# A minibinder at a strand edge of diaminopimelate epimerase

A phenylalanine stands out from one strand of the target, diaminopimelate epimerase from Actinomycetota, and our 63-residue minibinder starts with a strand and a helix gathered around its ring. All structures and outcomes here are computed predictions, not measurements.

Target sequence: MRFTKYHGIGNDFIMLADPKDSLQMSGEFVRRLCDRHFGIGGDGVIRVAPGTGAAALLMDYVNSDGSIGEMCGNGIRCLAIFAREEGMSDADEIEVDTRSGIKRVWILEDDRVRVDMGAPIFLPAGIPVRWDGPDALHAKVELQDQVVEAACLSMGNPHAALFVDDLDAVPVGVIGPAIEHHEMFPNKTNVEFVTVESPDRVRMRVWERGAGETLACGTGACAAAVASRLLRDTDGRVVVALPGGELELEWTGGVASAAPVLMTGPVTKSFVGEFDPKEYE

Starting binder: MRKIRIEDLKGNKFTFIFNPDGEIEFEVELESELSEEFLKHLAENFGVSSDLVESLLEYEKRK

Here is the predicted structure of the unmutated complex.
């Protein structure tokens, strides 16, 4: 079986073309492929198949631990370029069926990919976060030795964004898990640490729910951009710099305005290869 | 025994053989120089030892 290795700003995927929709991916198959010592290595496997109904393509995403992935903004950008290279699509605007619903992506002239990440959710019950009020943009998180303020929102998954003065000095490995597992978050949360550098540029680090500190989180970048616009009066279009690279985020909505977040980022092809699927079953 | 074949963007070909005893064997067909980025990827993602990465770098330097 042939595969292509891609990454979106350091988040790497084993891409499998399945134009006949005949490949089954078990959790064990994916764990073995993603093993960085005895497999190909990757954060996950993405199987690309023909879509059903309105969608042109299907994104079947499985995380490296074998758990089901619903959607990944870095992975869907890789899928868009991969599907074009494999002749599964020749369109610049593509609708992709994901476990989080149908997503729209655009391949730009510079081979960056734009993704409709959907509208943010601010209602505390919809995040979810245990917080009284119409939103949790100024939520107080009581830690063992301090109280921090977090802007809480959902991009389909929960986020807690914290504005910090010195991003490089933040003890992410201490504060991140303390907030992730805090009782206020019944489903845990991703934790973004954000510094606003200018009206059109922010930097962030992220403690991802269930993963720890990562190089890149697409929904985390969306949460950082939305929180920055609402609470730090940044522009409707900003660059979000992560350790793995830069994403461009555009959001012109508000707490009462259902506007999508548009995320644009690069796609990097690393290599191609092949393996016998029976050796990984 | 598990086998993975890869080709980088410059046409260099690698075959990795993962033996049941945990030993990793490889074969390489070089078309051009290896990029530092790809060498880092090999070190991070195929169970390739730092000794193997150093051997590949030394081979490239001799060309």

That ring is target Phe271. The binder's first strand pairs with the target backbone beside it, while its first helix reaches the target loop spanning Arg36 to Gly41. Each step mutates the incumbent, the best design so far.

## 1. Glu7Gln and Leu9Phe

Binder Glu7 makes a backbone hydrogen bond with target Val272, and binder Leu9 rests against target Lys269. Modeling suggests that, upon Glu7Gln and Leu9Phe, the binder loses affinity, so the starting design stays. The variant cannot be placed reliably, leaving no contacts to explain the loss or single out either mutation.

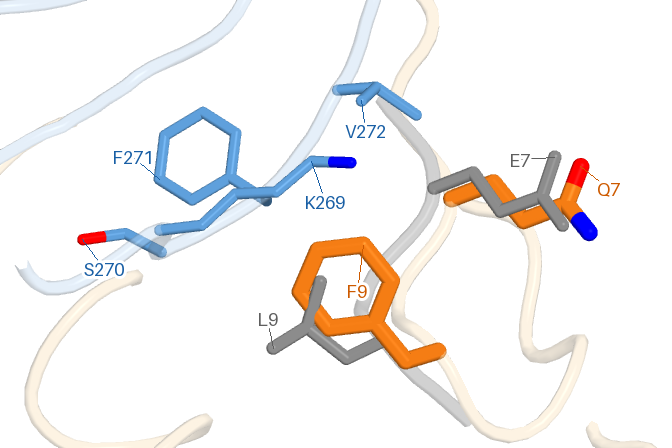
Glu7Gln and Leu9Phe, with old side chains gray, new ones orange, and target Lys269 to Val272 blue. Throughout, dashed lines are the polar contacts of just the one model drawn; a bond that most other predictions lack is treated as absent in the text.

## 2. Arg5Tyr

Binder Arg5 pairs with the backbone of target Glu274, lies against it and forms a salt bridge to it. Relative to the incumbent, Arg5Tyr strengthens the predicted association and is kept. Tyrosine gives up the salt bridge but preserves pairing and packing, and binder Glu37 gains a hydrogen bond to target His7. A broad, strand-favoring ring may be worth more here than a charge.

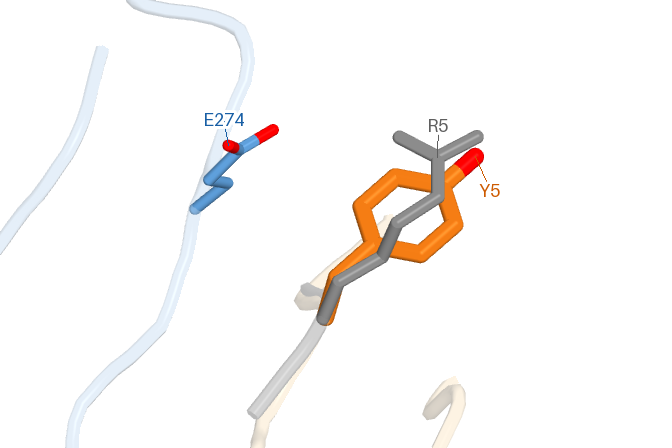
Arg5Tyr beside target Glu274.

## 3. Glu44Lys and Asn45Ser

On the binder's first helix, Glu44 grazes target Arg36, while Asn45 leans on that arginine and hydrogen-bonds to it. Carrying Glu44Lys and Asn45Ser, the binder is improved in predicted binding and becomes the incumbent.

Lys44 forms a salt bridge with target Asp12 and hydrogen-bonds to target Gly10 and Arg36, despite the arginine's like charge. Ser45 touches target Phe271 and hydrogen-bonds to target Lys5 and the backbone of Ile40 and Gly41. This polar network probably explains the gain, though neither mutation is isolated.

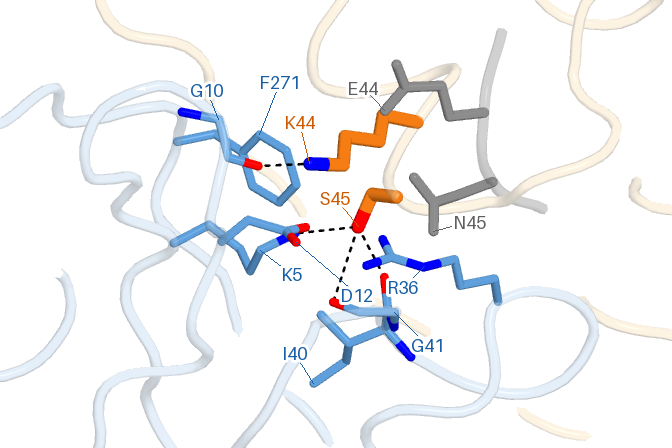
Glu44Lys and Asn45Ser among target Lys5, Gly10, Asp12, Arg36, Ile40, Gly41 and Phe271.

## 4. Tyr5Gln

Binder Tyr5 meets target Glu274 through both backbone pairing and packing. Computationally, the binder carrying Tyr5Gln binds far less favorably than the incumbent, and tyrosine stays. Glutamine keeps only the backbone bond. Since arginine and tyrosine both lie against Glu274, losing that cover is the likely cost.

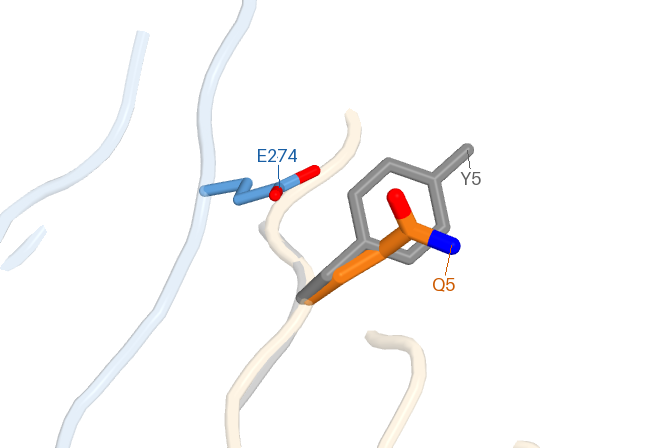
Tyr5Gln beside target Glu274.

## 5. Ile4Val and Ile6Val

Let's talk about Ile4Val and Ile6Val. Binder Ile4 sits against target Phe3, Gly39 and Ile40, and binder Ile6 against target Phe271. The pair is predicted to hurt binding and is dropped. Val4 no longer reaches Gly39, while Val6 still meets Phe271. Each valine is a carbon smaller, so together they may leave this hydrophobic seam underfilled.

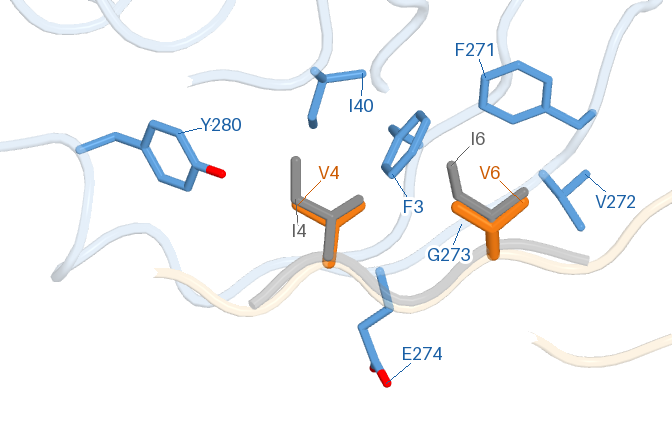
Ile4Val and Ile6Val with target Phe3, Ile40, Phe271 to Glu274, and Tyr280.

## 6. Leu57Arg

Leu57, on the binder's second helix, has no lasting contact with the target. Modeled engagement by the Leu57Arg variant intensifies, and it takes over as incumbent. Arg57 makes no stable contact either, although binder Leu42 now meets target Phe271. The contacts offer no direct explanation; the helices may settle differently.

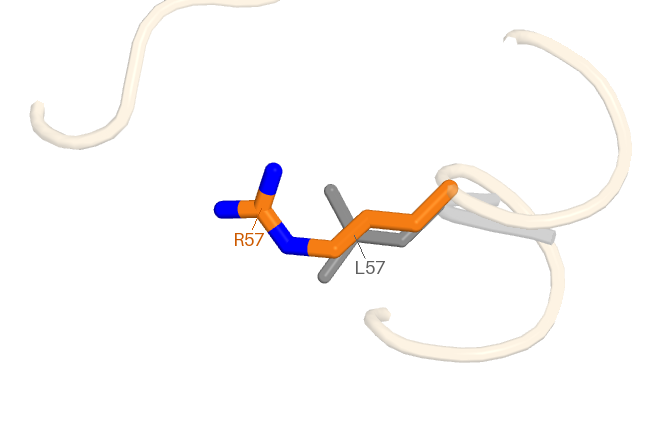
Leu57Arg, with no target residue near enough to draw.

## 7. Phe18Leu

Phe18, on the binder's second strand, leans on target His37. Modeling suggests that the binder gains affinity upon Phe18Leu, which is carried forward. Leucine lies against target Phe38 and Gly39 instead, and binder Lys44 adds packing against target Asp12. The smaller side chain plausibly fits the loop's contour better.

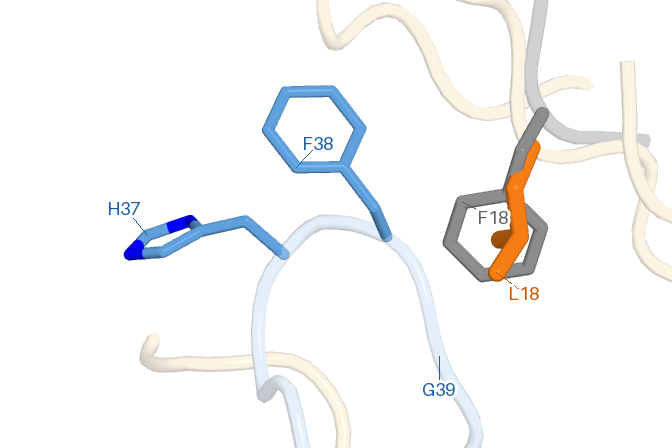
Phe18Leu beside target His37, Phe38 and Gly39.

## 8. Glu7Thr and Asn19Tyr

Binder Glu7 pairs with target Val272, and binder Asn19 just brushes target Phe38. Relative to the incumbent, Glu7Thr and Asn19Tyr strengthen the computed association, and both are kept.

Thr7 preserves the backbone bond, and Tyr19 only skims target His37 and Phe38. Elsewhere, binder Arg2 and Pro20 close against target Phe38, and binder Ile4 regains a contact with target Gly39 that lapsed in step 7. The benefit may therefore come from better seating around the loop.

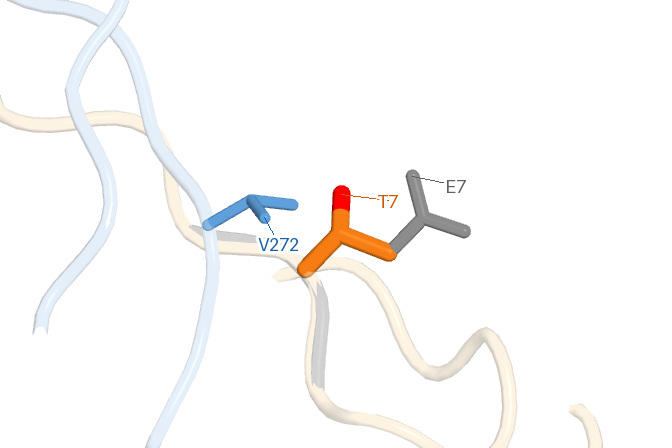
Glu7Thr beside target Val272.

## 9. Ile6Val

Binder Ile6 rests on target Phe271. Carrying Ile6Val alone, the binder is about unchanged in predicted binding, and the incumbent stands. Valine still reaches the ring, so either branched hydrophobic residue seems adequate here.

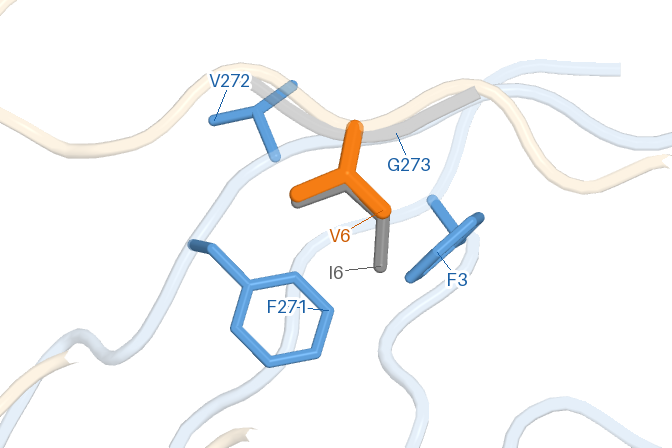
Ile6Val with target Phe3, Phe271, Val272 and Gly273.

## 10. Pro20Ala and Gly22Ile

Binder Pro20 lies against target Phe38, and binder Gly22 has only a glancing contact with target His37. Computationally, the binder carrying Pro20Ala and Gly22Ile binds much less favorably than the incumbent and is discarded. No reliable placement emerges. Proline's rigidity and glycine's backbone freedom often shape turns, so the link between binder strands may be disturbed, but either mutation could be responsible.

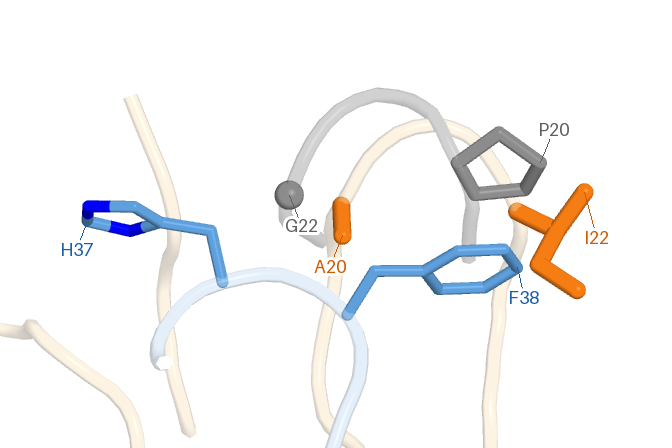
Pro20Ala and Gly22Ile, laid onto the earlier design's pose, near target His37 and Phe38.

## 11. Arg2Phe and Ile4Phe

Consider Arg2Phe and Ile4Phe. Binder Arg2 hydrogen-bonds to the backbone of target Phe38 and Glu279, lying against both and Tyr280; binder Ile4 touches target Phe3, Gly39 and Ile40. The pair is predicted to hurt binding badly and is dropped.

Both rings find target Ile40 and Phe275, but the arginine's hydrogen bonds vanish and binder Phe46 loses target Ile40. Added bulk apparently cannot replace those polar links, and may crowd the seam.

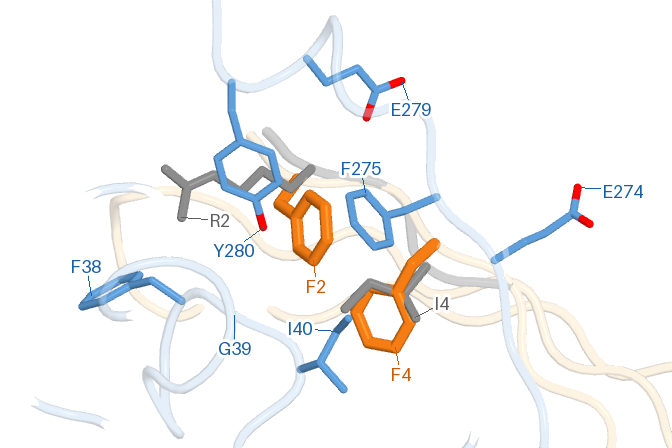
Arg2Phe and Ile4Phe among target Phe38 to Ile40, Glu274, Phe275, Glu279 and Tyr280.

## 12. Arg2Leu

Binder Arg2 spans target Phe38 and Glu279, close to the like charge of target Arg32. Predicted engagement by the Arg2Leu variant wanes sharply, so arginine stays. Leucine touches target Glu279 and Tyr280 without hydrogen bonding, and binder Leu18 and Pro20 lose target Phe38. Together with step 11, this suggests that arginine's bonds to the target backbone help seat the binder and outweigh the nearby repulsion.

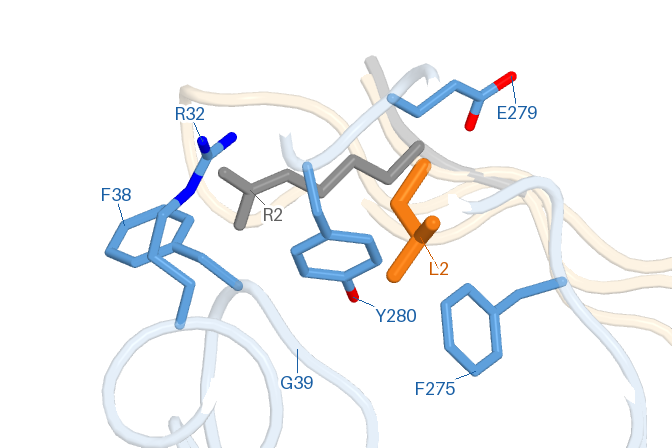
Arg2Leu with target Arg32, Phe38, Gly39, Phe275, Glu279 and Tyr280.

## 13. Ile4Val

Binder Ile4 nestles among target Phe3, Gly39 and Ile40. Modeling suggests that, upon Ile4Val, the binder roughly retains its affinity; the incumbent stays. Valine loses only Gly39. Each half of step 5 is thus tolerated alone, perhaps because the seam can absorb one trim, although the surrounding design has also changed since then.

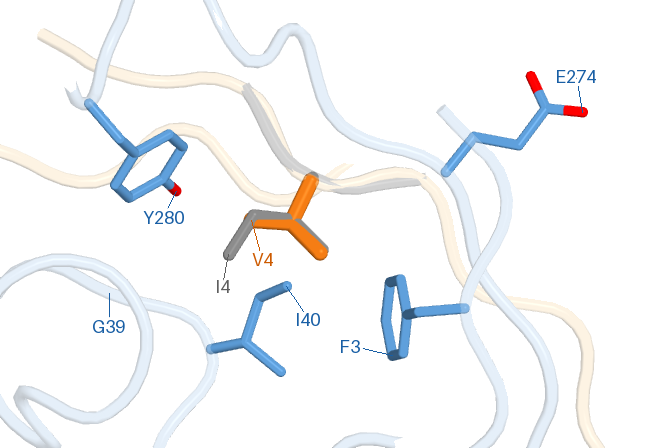
Ile4Val with target Phe3, Gly39, Ile40, Glu274 and Tyr280.

## 14. Phe46Lys

Binder Phe46 presses against target Ile40. Relative to the incumbent, Phe46Lys greatly weakens the modeled association and is rejected. Lys46 makes a backbone hydrogen bond with target Arg36 but leaves Ile40, while binder Arg2 and Pro20 lose their packing against target Phe38. A charged side chain is probably a poor substitute at this hydrophobic spot.

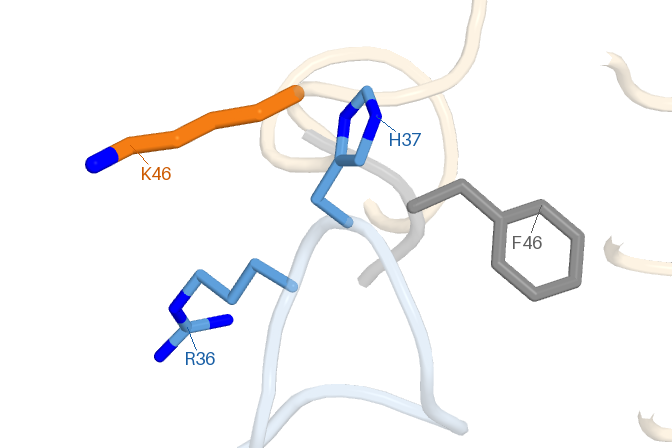
Phe46Lys, with the old binder laid onto the new pose, near target Arg36 and His37.

## 15. Thr7Glu

Binder Thr7 pairs with the backbone of target Val272. Carrying Thr7Glu, the binder is essentially unchanged in computed binding, and threonine remains. Glutamate makes the same bond, which needs no particular side chain. This reversion points to Asn19Tyr as the source of the gain in step 8.

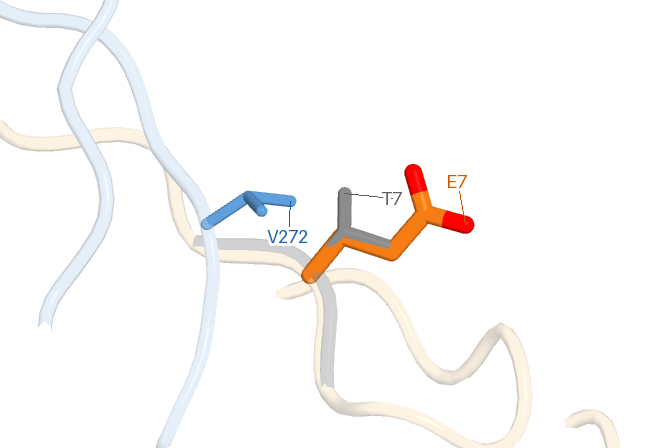
Thr7Glu beside target Val272.

## 16. Phe38Met

The binder's own Phe38, on its first helix, meets target Phe271. Computationally, the binder carrying Phe38Met binds far less favorably than the incumbent and is set aside. Methionine still touches the ring, but binder Glu37 picks up target His7, Thr268 and Ser270, while binder Arg2 and Pro20 lose packing against target Phe38. Replacing a rigid ring with a flexible chain may shift the whole binder.

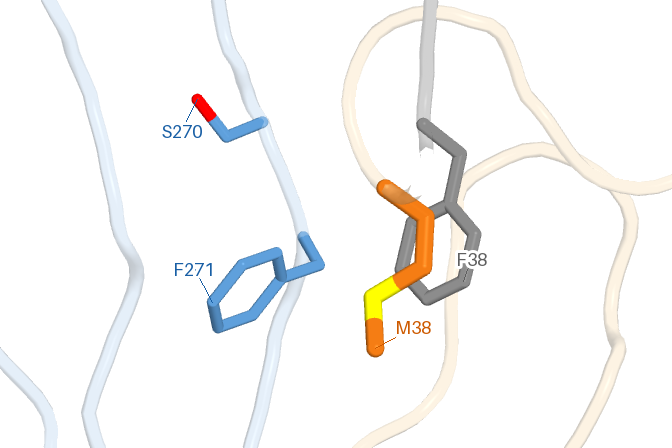
Binder Phe38Met beside target Ser270 and Phe271.

## What this target wants

The best design is the one from step 8, predicted to bind far better than the start. It carries Arg5Tyr, Glu7Thr, Phe18Leu, Asn19Tyr, Glu44Lys, Asn45Ser and Leu57Arg.

Final binder: MRKIYITDLKGNKFTFILYPDGEIEFEVELESELSEEFLKHLAKSFGVSSDLVESLREYEKRK

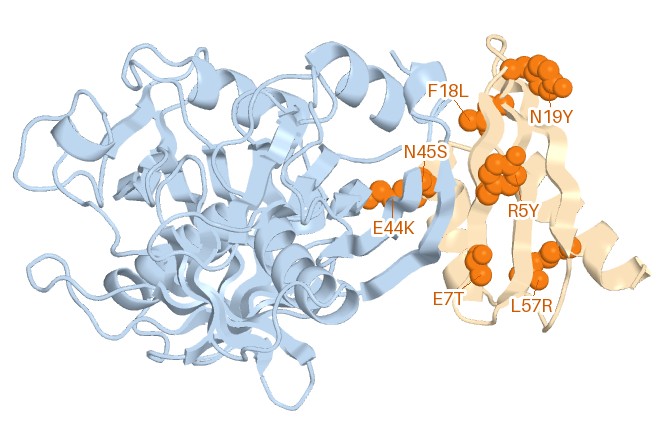
The final complex, with the target pale blue, the binder pale orange, and side chains that differ from the start as orange spheres.

The predictions favor a binder strand paired with target Val272 and Glu274. Along it they prefer arginine at position 2 for bonding to the target backbone, branched hydrophobic residues at 4 and 6, and tyrosine at 5; position 7 accepts threonine or glutamate.

On the binder's first helix, they favor phenylalanines at 38 and 46, against target Phe271 and Ile40 respectively, and the Lys44 and Ser45 pair, reaching target Asp12, Lys5 and the loop backbone. Binder Leu18 suits the target loop, while Tyr19 and Arg57 seem to help indirectly.

They disfavor leucine at binder position 2, glutamine at 5, methionine at 38 and lysine at 46. Among paired mutations, they argue against shrinking both 4 and 6, putting rings at both 2 and 4, combining Glu7Gln with Leu9Phe, and replacing Pro20 and Gly22 together.